Researcher: Which surface of the target does this binder cover?

Modeller: A patch of strands and loops, with the end of a helix, on the chemotaxis protein CheW from Lutispora saccharofermentans. All structures and binding outcomes here are computed, not measured.

Researcher: The target sequence is: MNYTDKNNQFVVFELDNEEYGIDILRVKTIEKMSNITRVPKTALYIKGVINLRGEIVPIIDLREKFNLDKKEESENTRIIIVYVDDINVGLIVDSASKVIEISNDMIELPPESLGNTEQNNIYGIGKVDDKIITLLDVKKLLNV

The starting 63-residue minibinder is: QTLWEVFRSEDPEAFEFLQPGIELLASFLLIPTREERRRAYREAQRRAQELAEEYERRRRRRQ

The first candidate has binder mutations p.Leu25Ala and p.Arg38Pro. Leu25 touches target Ile56, and Arg38 target Ile87 and Val144. Is it a predicted improvement?

Modeller: No, a large step backward, with no reliable bound arrangement. Proline probably disrupts helix 3, while alanine offers less nonpolar surface.

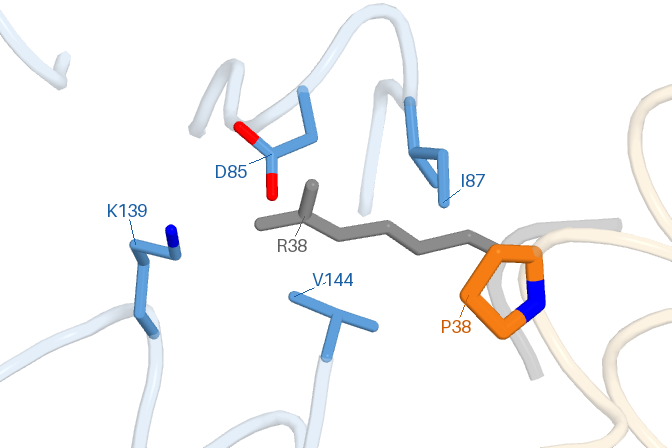
Mutation p.Arg38Pro, old side chain gray and new orange, with target Asp85, Ile87, Lys139 and Val144 in blue. These views use one predicted model apiece and draw its polar contacts as dashes; a bond that most other predictions lack is treated as absent in the text.

Researcher: Do p.Trp4Glu, p.Ile22Met and p.Glu56Met reduce binding? Trp4 meets target Arg53 and Gly54, Ile22 meets target Val49, and Glu56 has no stable contact.

Modeller: No, predicted binding increases, making this the best design so far. Glu4 keeps both partners, Met22 adds target Thr37, and Met56 remains unengaged. Methionine's reach may help, as may an acid near target Arg53.

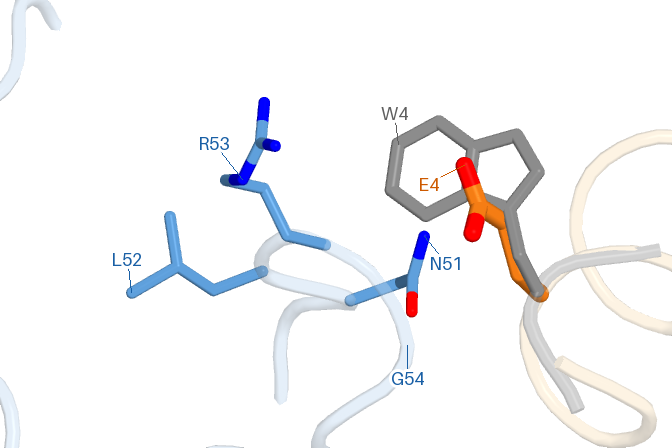
Mutation p.Trp4Glu with target Asn51, Arg53 and Gly54.

Researcher: What happens on adding p.Phe15Tyr, p.Gln19Met and p.Ala48Leu? Phe15 now lacks a steady partner, Gln19 grazes target Val39 and Pro40, and Ala48 grazes target Ile56.

Modeller: Predicted binding rises sharply, and all three carry forward. Tyr15 meets target Thr37 and hydrogen-bonds to the backbone of target Arg38. Met19 rests against target Val39, and Leu48 against target Ile56. Together they probably fill loose spaces along the interface.

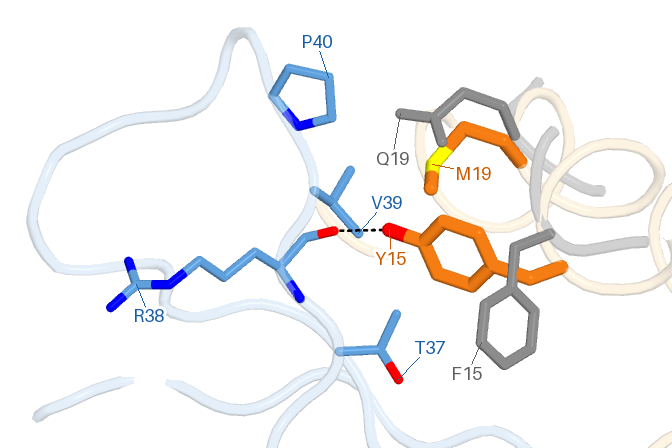
Mutations p.Gln19Met and p.Phe15Tyr with target Thr37, Arg38, Val39 and Pro40.

Researcher: Do p.Leu30Phe, p.Glu53Ala and p.Arg61Ala impair binding? Only Leu30 has a steady partner, target Ile46.

Modeller: Yes, modelled binding is impaired, so they are dropped. Phe30 adds target Thr42 and Ala43, but its rigid ring may fit less well. The alanines could also contribute.

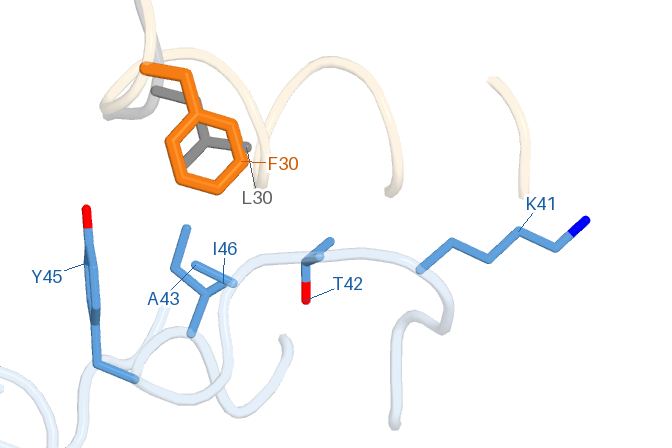
Mutation p.Leu30Phe with target Thr42, Ala43 and Ile46.

Researcher: Ala26 touches target Val39, and Arg42 forms a salt bridge with target Asp86. What consequence do p.Ala26Val and p.Arg42Gln have?

Modeller: Essentially none for predicted binding, so the best design so far stands. Val26 adds target Ile46, while Gln42 loses the bridge. Each effect may be small, or they may cancel.

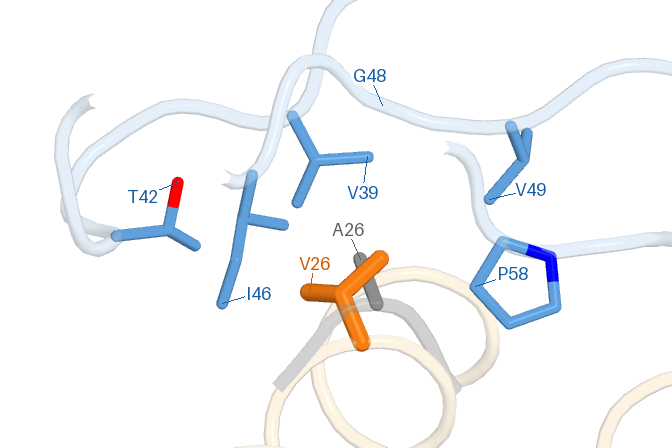
Mutation p.Ala26Val with target Val39, Ile46 and Pro58.

Researcher: With p.Ala26Val and p.Leu30Phe, where the old residues touch target Val39 and Ile46 respectively, does the binder attach better?

Modeller: No, it is predicted to attach far less well. Both new side chains meet target Ile46, while binder Phe28 loses target Pro58 and binder Leu29 loses target Leu142. Two enlargements a turn apart may displace helix 2.

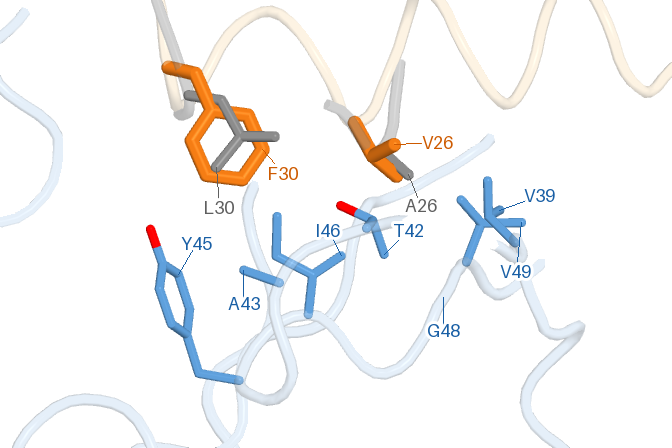
Mutations p.Ala26Val and p.Leu30Phe with target Val39, Ala43 and Ile46.

Researcher: Is p.Glu23Ile with p.Leu30Phe an improvement? Glu23 lies against target Val39, and Leu30 against target Ile46.

Modeller: No, a predicted step backward. Ile23 keeps its partner, and Phe30 spreads onto target Thr42, Ala43 and Tyr45, but binder Phe28 loses target Pro58. The ring may gain contacts at its neighbour's expense.

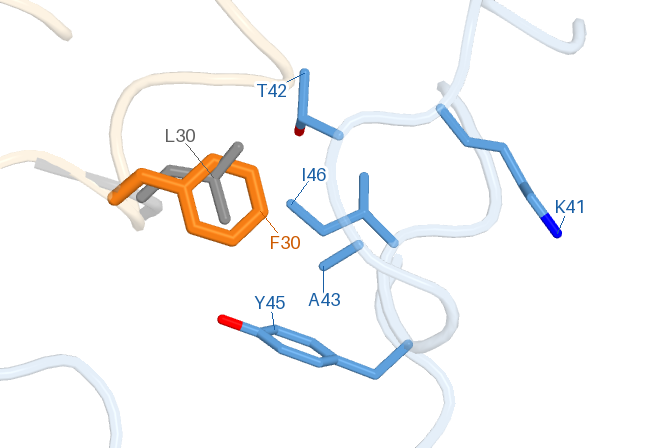
Mutation p.Leu30Phe with target Thr42, Ala43, Tyr45 and Ile46.

Researcher: Do p.Glu23Met, p.Ala26Gln and p.Arg42Asn reduce binding? Glu23 and Ala26 share target Val39, and Arg42 pairs with target Asp86.

Modeller: Yes, they greatly reduce predicted binding. Met23 keeps its contact, Gln26 adds target Thr42 and Ile46, and the salt bridge goes. Binder Phe28 and Tyr41 both leave target Pro58, perhaps because a long polar glutamine wedges into a nonpolar space.

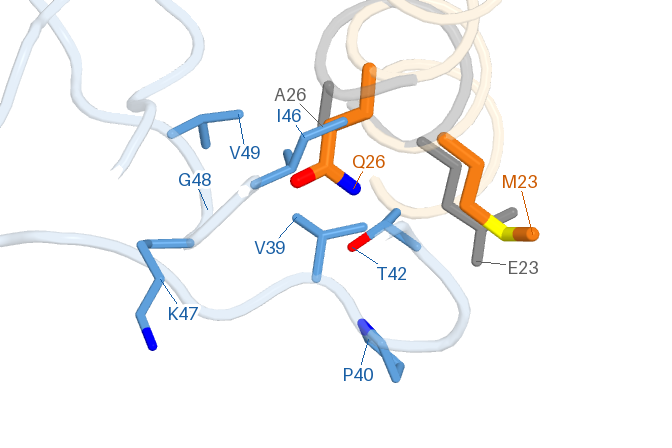
Mutations p.Ala26Gln and p.Glu23Met with target Val39, Thr42 and Ile46.

Researcher: What happens with p.Glu23Gln, p.Leu29Ala and p.Tyr41Phe? Glu23 touches target Val39, and Leu29 target Leu142. Tyr41 covers target Pro58 and Ile87 and hydrogen-bonds to the backbone of target Asn88.

Modeller: Binding is expected to fall steeply. Gln23 gains a bond to the backbone of target Pro40, but Phe41 lacks tyrosine's bonding hydroxyl, Ala29 trades target Leu142 for Tyr45 and Ile46, and binder Phe28 loses target Ile87 and Val89. The losses probably outweigh the gains.

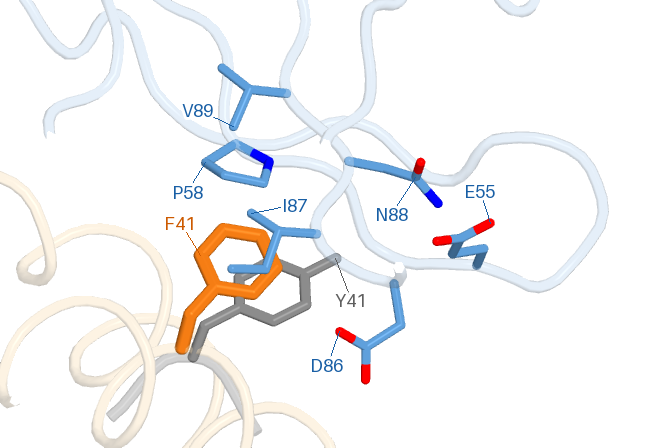
Mutation p.Tyr41Phe with target Pro58, Ile87 and Asn88.

Researcher: Do p.Met22Pro, p.Leu29Val and p.Gln45Tyr impair binding? Met22 touches target Thr37 and Val49, Leu29 touches target Leu142, and Gln45 hydrogen-bonds to the backbone of target Ile56.

Modeller: Yes, predicted binding is severely impaired, and no convincing complex emerges. There are no contacts to explain it, though proline within helix 2 is a plausible cause.

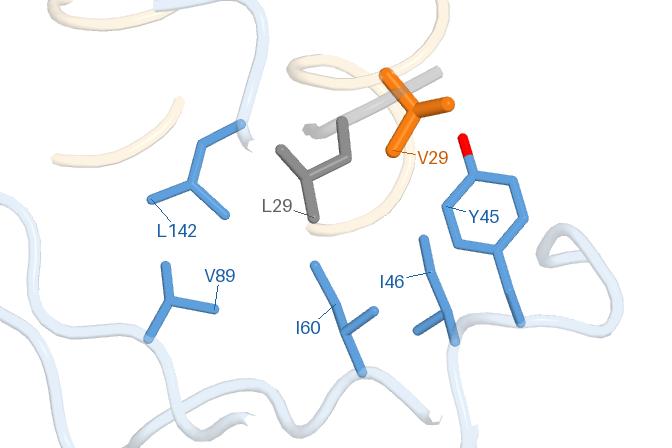
Mutation p.Leu29Val with target Ile46, Ile60 and Leu142.

Researcher: What follows from p.Glu4Tyr and p.Leu25Trp? Glu4 touches target Gly54, while Leu25 sits on target Ile56 and Pro58.

Modeller: Computed binding becomes much weaker, and the binder's placement is uncertain. Position 4 accommodates an aromatic ring in the starting design, so an oversized Trp25 is the likelier problem.

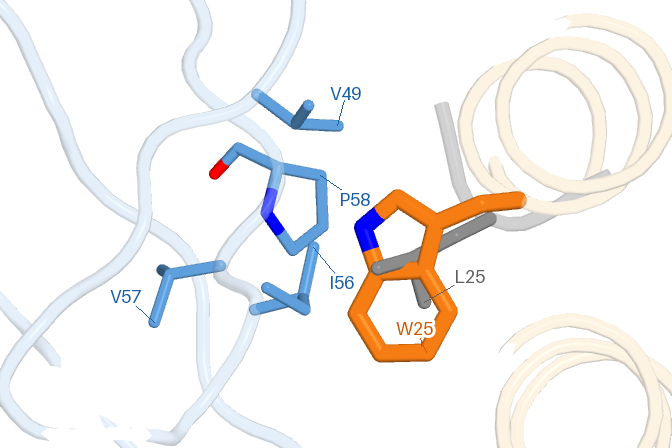
Mutation p.Leu25Trp with target Val49, Ile56 and Pro58.

Researcher: Does it attach better after p.Leu25Met, p.Leu30Val and p.Arg38Gln? The leucines cover target Ile56, Pro58 and Ile46. Binder Arg38 salt-bridges target Asp85, touches target Ile87 and Val144, and hydrogen-bonds to the latter's backbone.

Modeller: No, far less well in the prediction. Met25 keeps its partners, but Val30 only skims the surface, and Gln38 retains just its packing against target Val144. Lost charge pairing and shorter reach probably both matter.

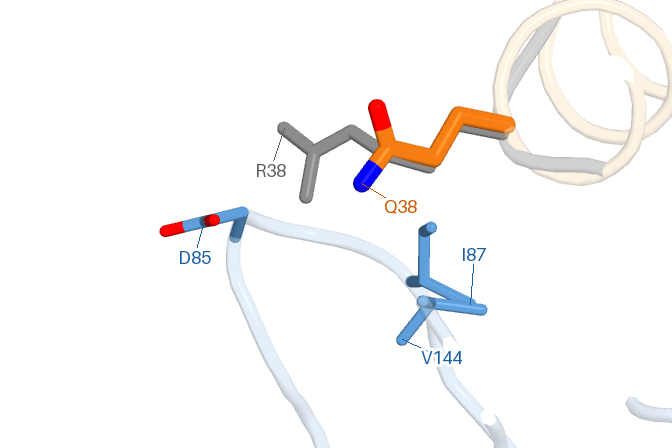
Mutation p.Arg38Gln with target Asp85, Ile87 and Val144.

Researcher: Is the candidate with p.Tyr15Glu, p.Leu30Phe and p.Arg38Val an improvement? Tyr15 engages target Thr37 and Arg38, Leu30 target Ile46, and binder Arg38 target Asp85, Ile87 and Val144.

Modeller: No, a large predicted step backward. Glu15 loses the backbone hydrogen bond, Phe30 shifts to target Ala43, and Val38 holds only target Ile87. Packing alone seemingly cannot replace the polar links.

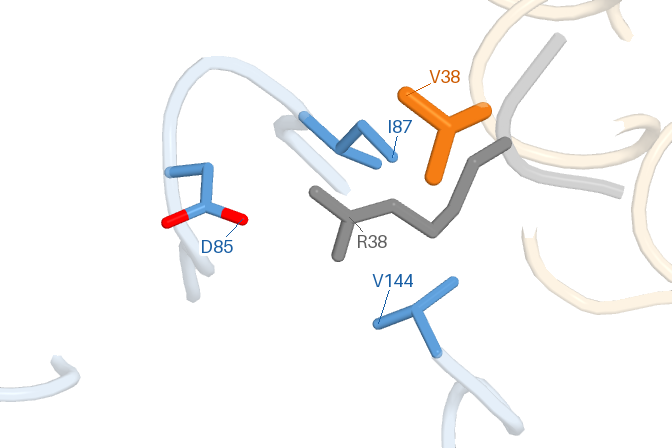
Mutation p.Arg38Val with target Asp85, Ile87 and Val144.

Researcher: Do p.Glu23Ser and p.Arg38Trp reduce binding? They replace the glutamate on target Val39 and the arginine bridging to target Asp85.

Modeller: Yes, modelled binding drops greatly. Ser23 hardly reaches its partner. Trp38 touches target Ile87 and bonds to the backbone of target Asp85, but loses the salt bridge and target Val144, again suggesting that arginine's charge and reach matter.

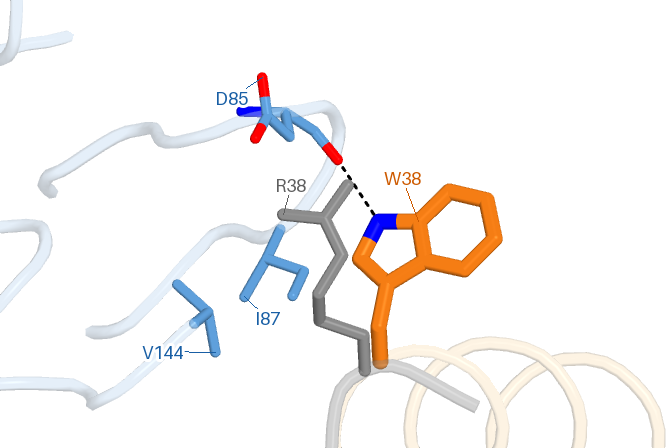
Mutation p.Arg38Trp with target Asp85, Ile87 and Val144.

Researcher: What happens with p.Arg37Glu, p.Tyr41His and p.Leu48Ile? Arg37 and Tyr41 hydrogen-bond to the target backbone at Leu142 and Asn88 respectively, and Leu48 touches target Ile56.

Modeller: Predicted binding goes far down, leaving no dependable structure to interpret. Glutamate cannot donate arginine's hydrogen bond and histidine is shorter than tyrosine, so either could be responsible.

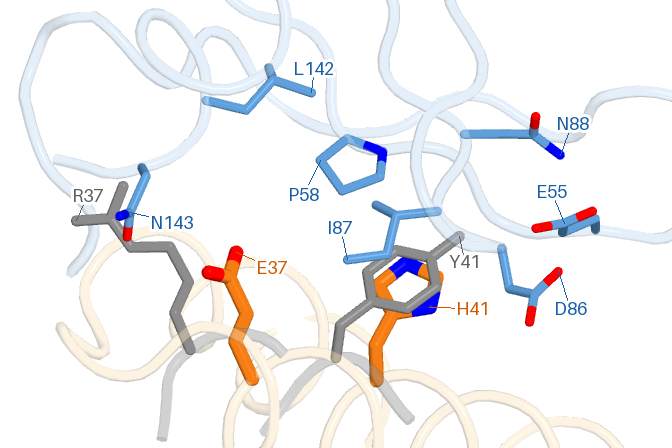
Mutations p.Tyr41His and p.Arg37Glu with target Pro58, Asn88 and Leu142.

Researcher: Do p.Arg8Glu in helix 1 and p.Glu10Gly in the following loop impair binding? Neither old residue has a lasting target contact.

Modeller: No, they improve predicted binding, and both are kept. Binder Glu8 and Glu4 now hydrogen-bond to target Asn51, and binder Phe7 gains target Val49. Glycine's flexibility may help helix 1 settle, though the two effects cannot be separated.

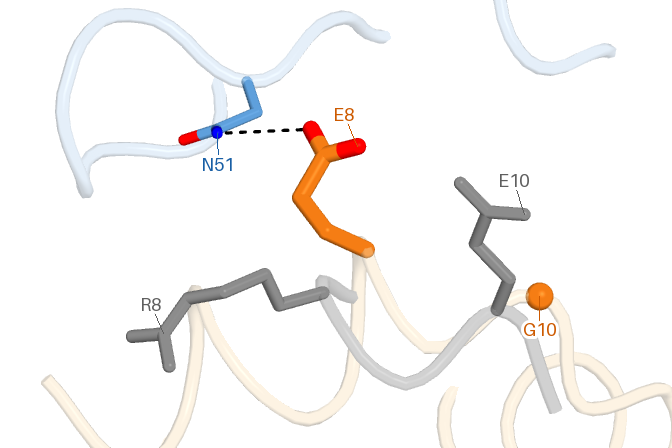
Mutations p.Arg8Glu and p.Glu10Gly with target Asn51, the old binder overlaid on the new pose.

Researcher: Which design is best overall?

Modeller: That one, predicted to bind far better than the start. It carries p.Trp4Glu, p.Arg8Glu, p.Glu10Gly, p.Phe15Tyr, p.Gln19Met, p.Ile22Met, p.Ala48Leu and p.Glu56Met.

Its sequence is: QTLEEVFESGDPEAYEFLMPGMELLASFLLIPTREERRRAYREAQRRLQELAEEYMRRRRRRQ

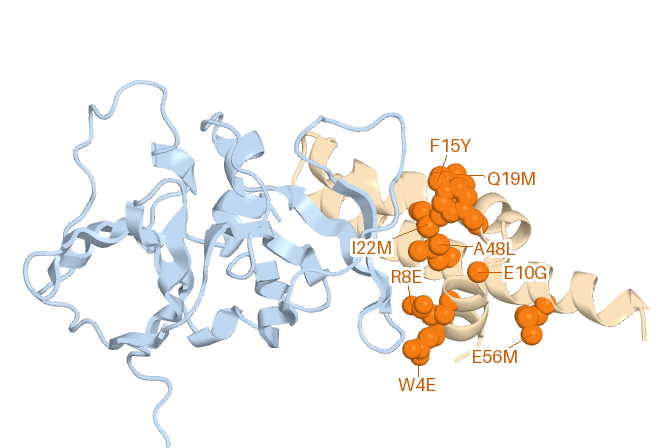
The final complex, target pale blue and binder pale orange, with mutated side chains as orange spheres.

Researcher: What does this target want from a binder?

Modeller: The predictions favor a nonpolar centre, with binder Met22, Leu25, Phe28, Leu29, Leu30 and Leu48 covering target Ile46, Val49, Ile56, Pro58 and Leu142, and binder Met19 beside target Pro40. Around it they favor polar anchors: binder Tyr15, Arg37, Tyr41 and Gln45 bonding to the target backbone, binder Arg38 pairing with target Asp85, and glutamates at 4 and 8 facing target Asn51.

They disfavor helical prolines, replacing binder Arg38, swapping the leucines at 25 or 30, shortening Leu29, and a long polar residue at 26. Because the mutations come in groups, each single-position preference remains an inference.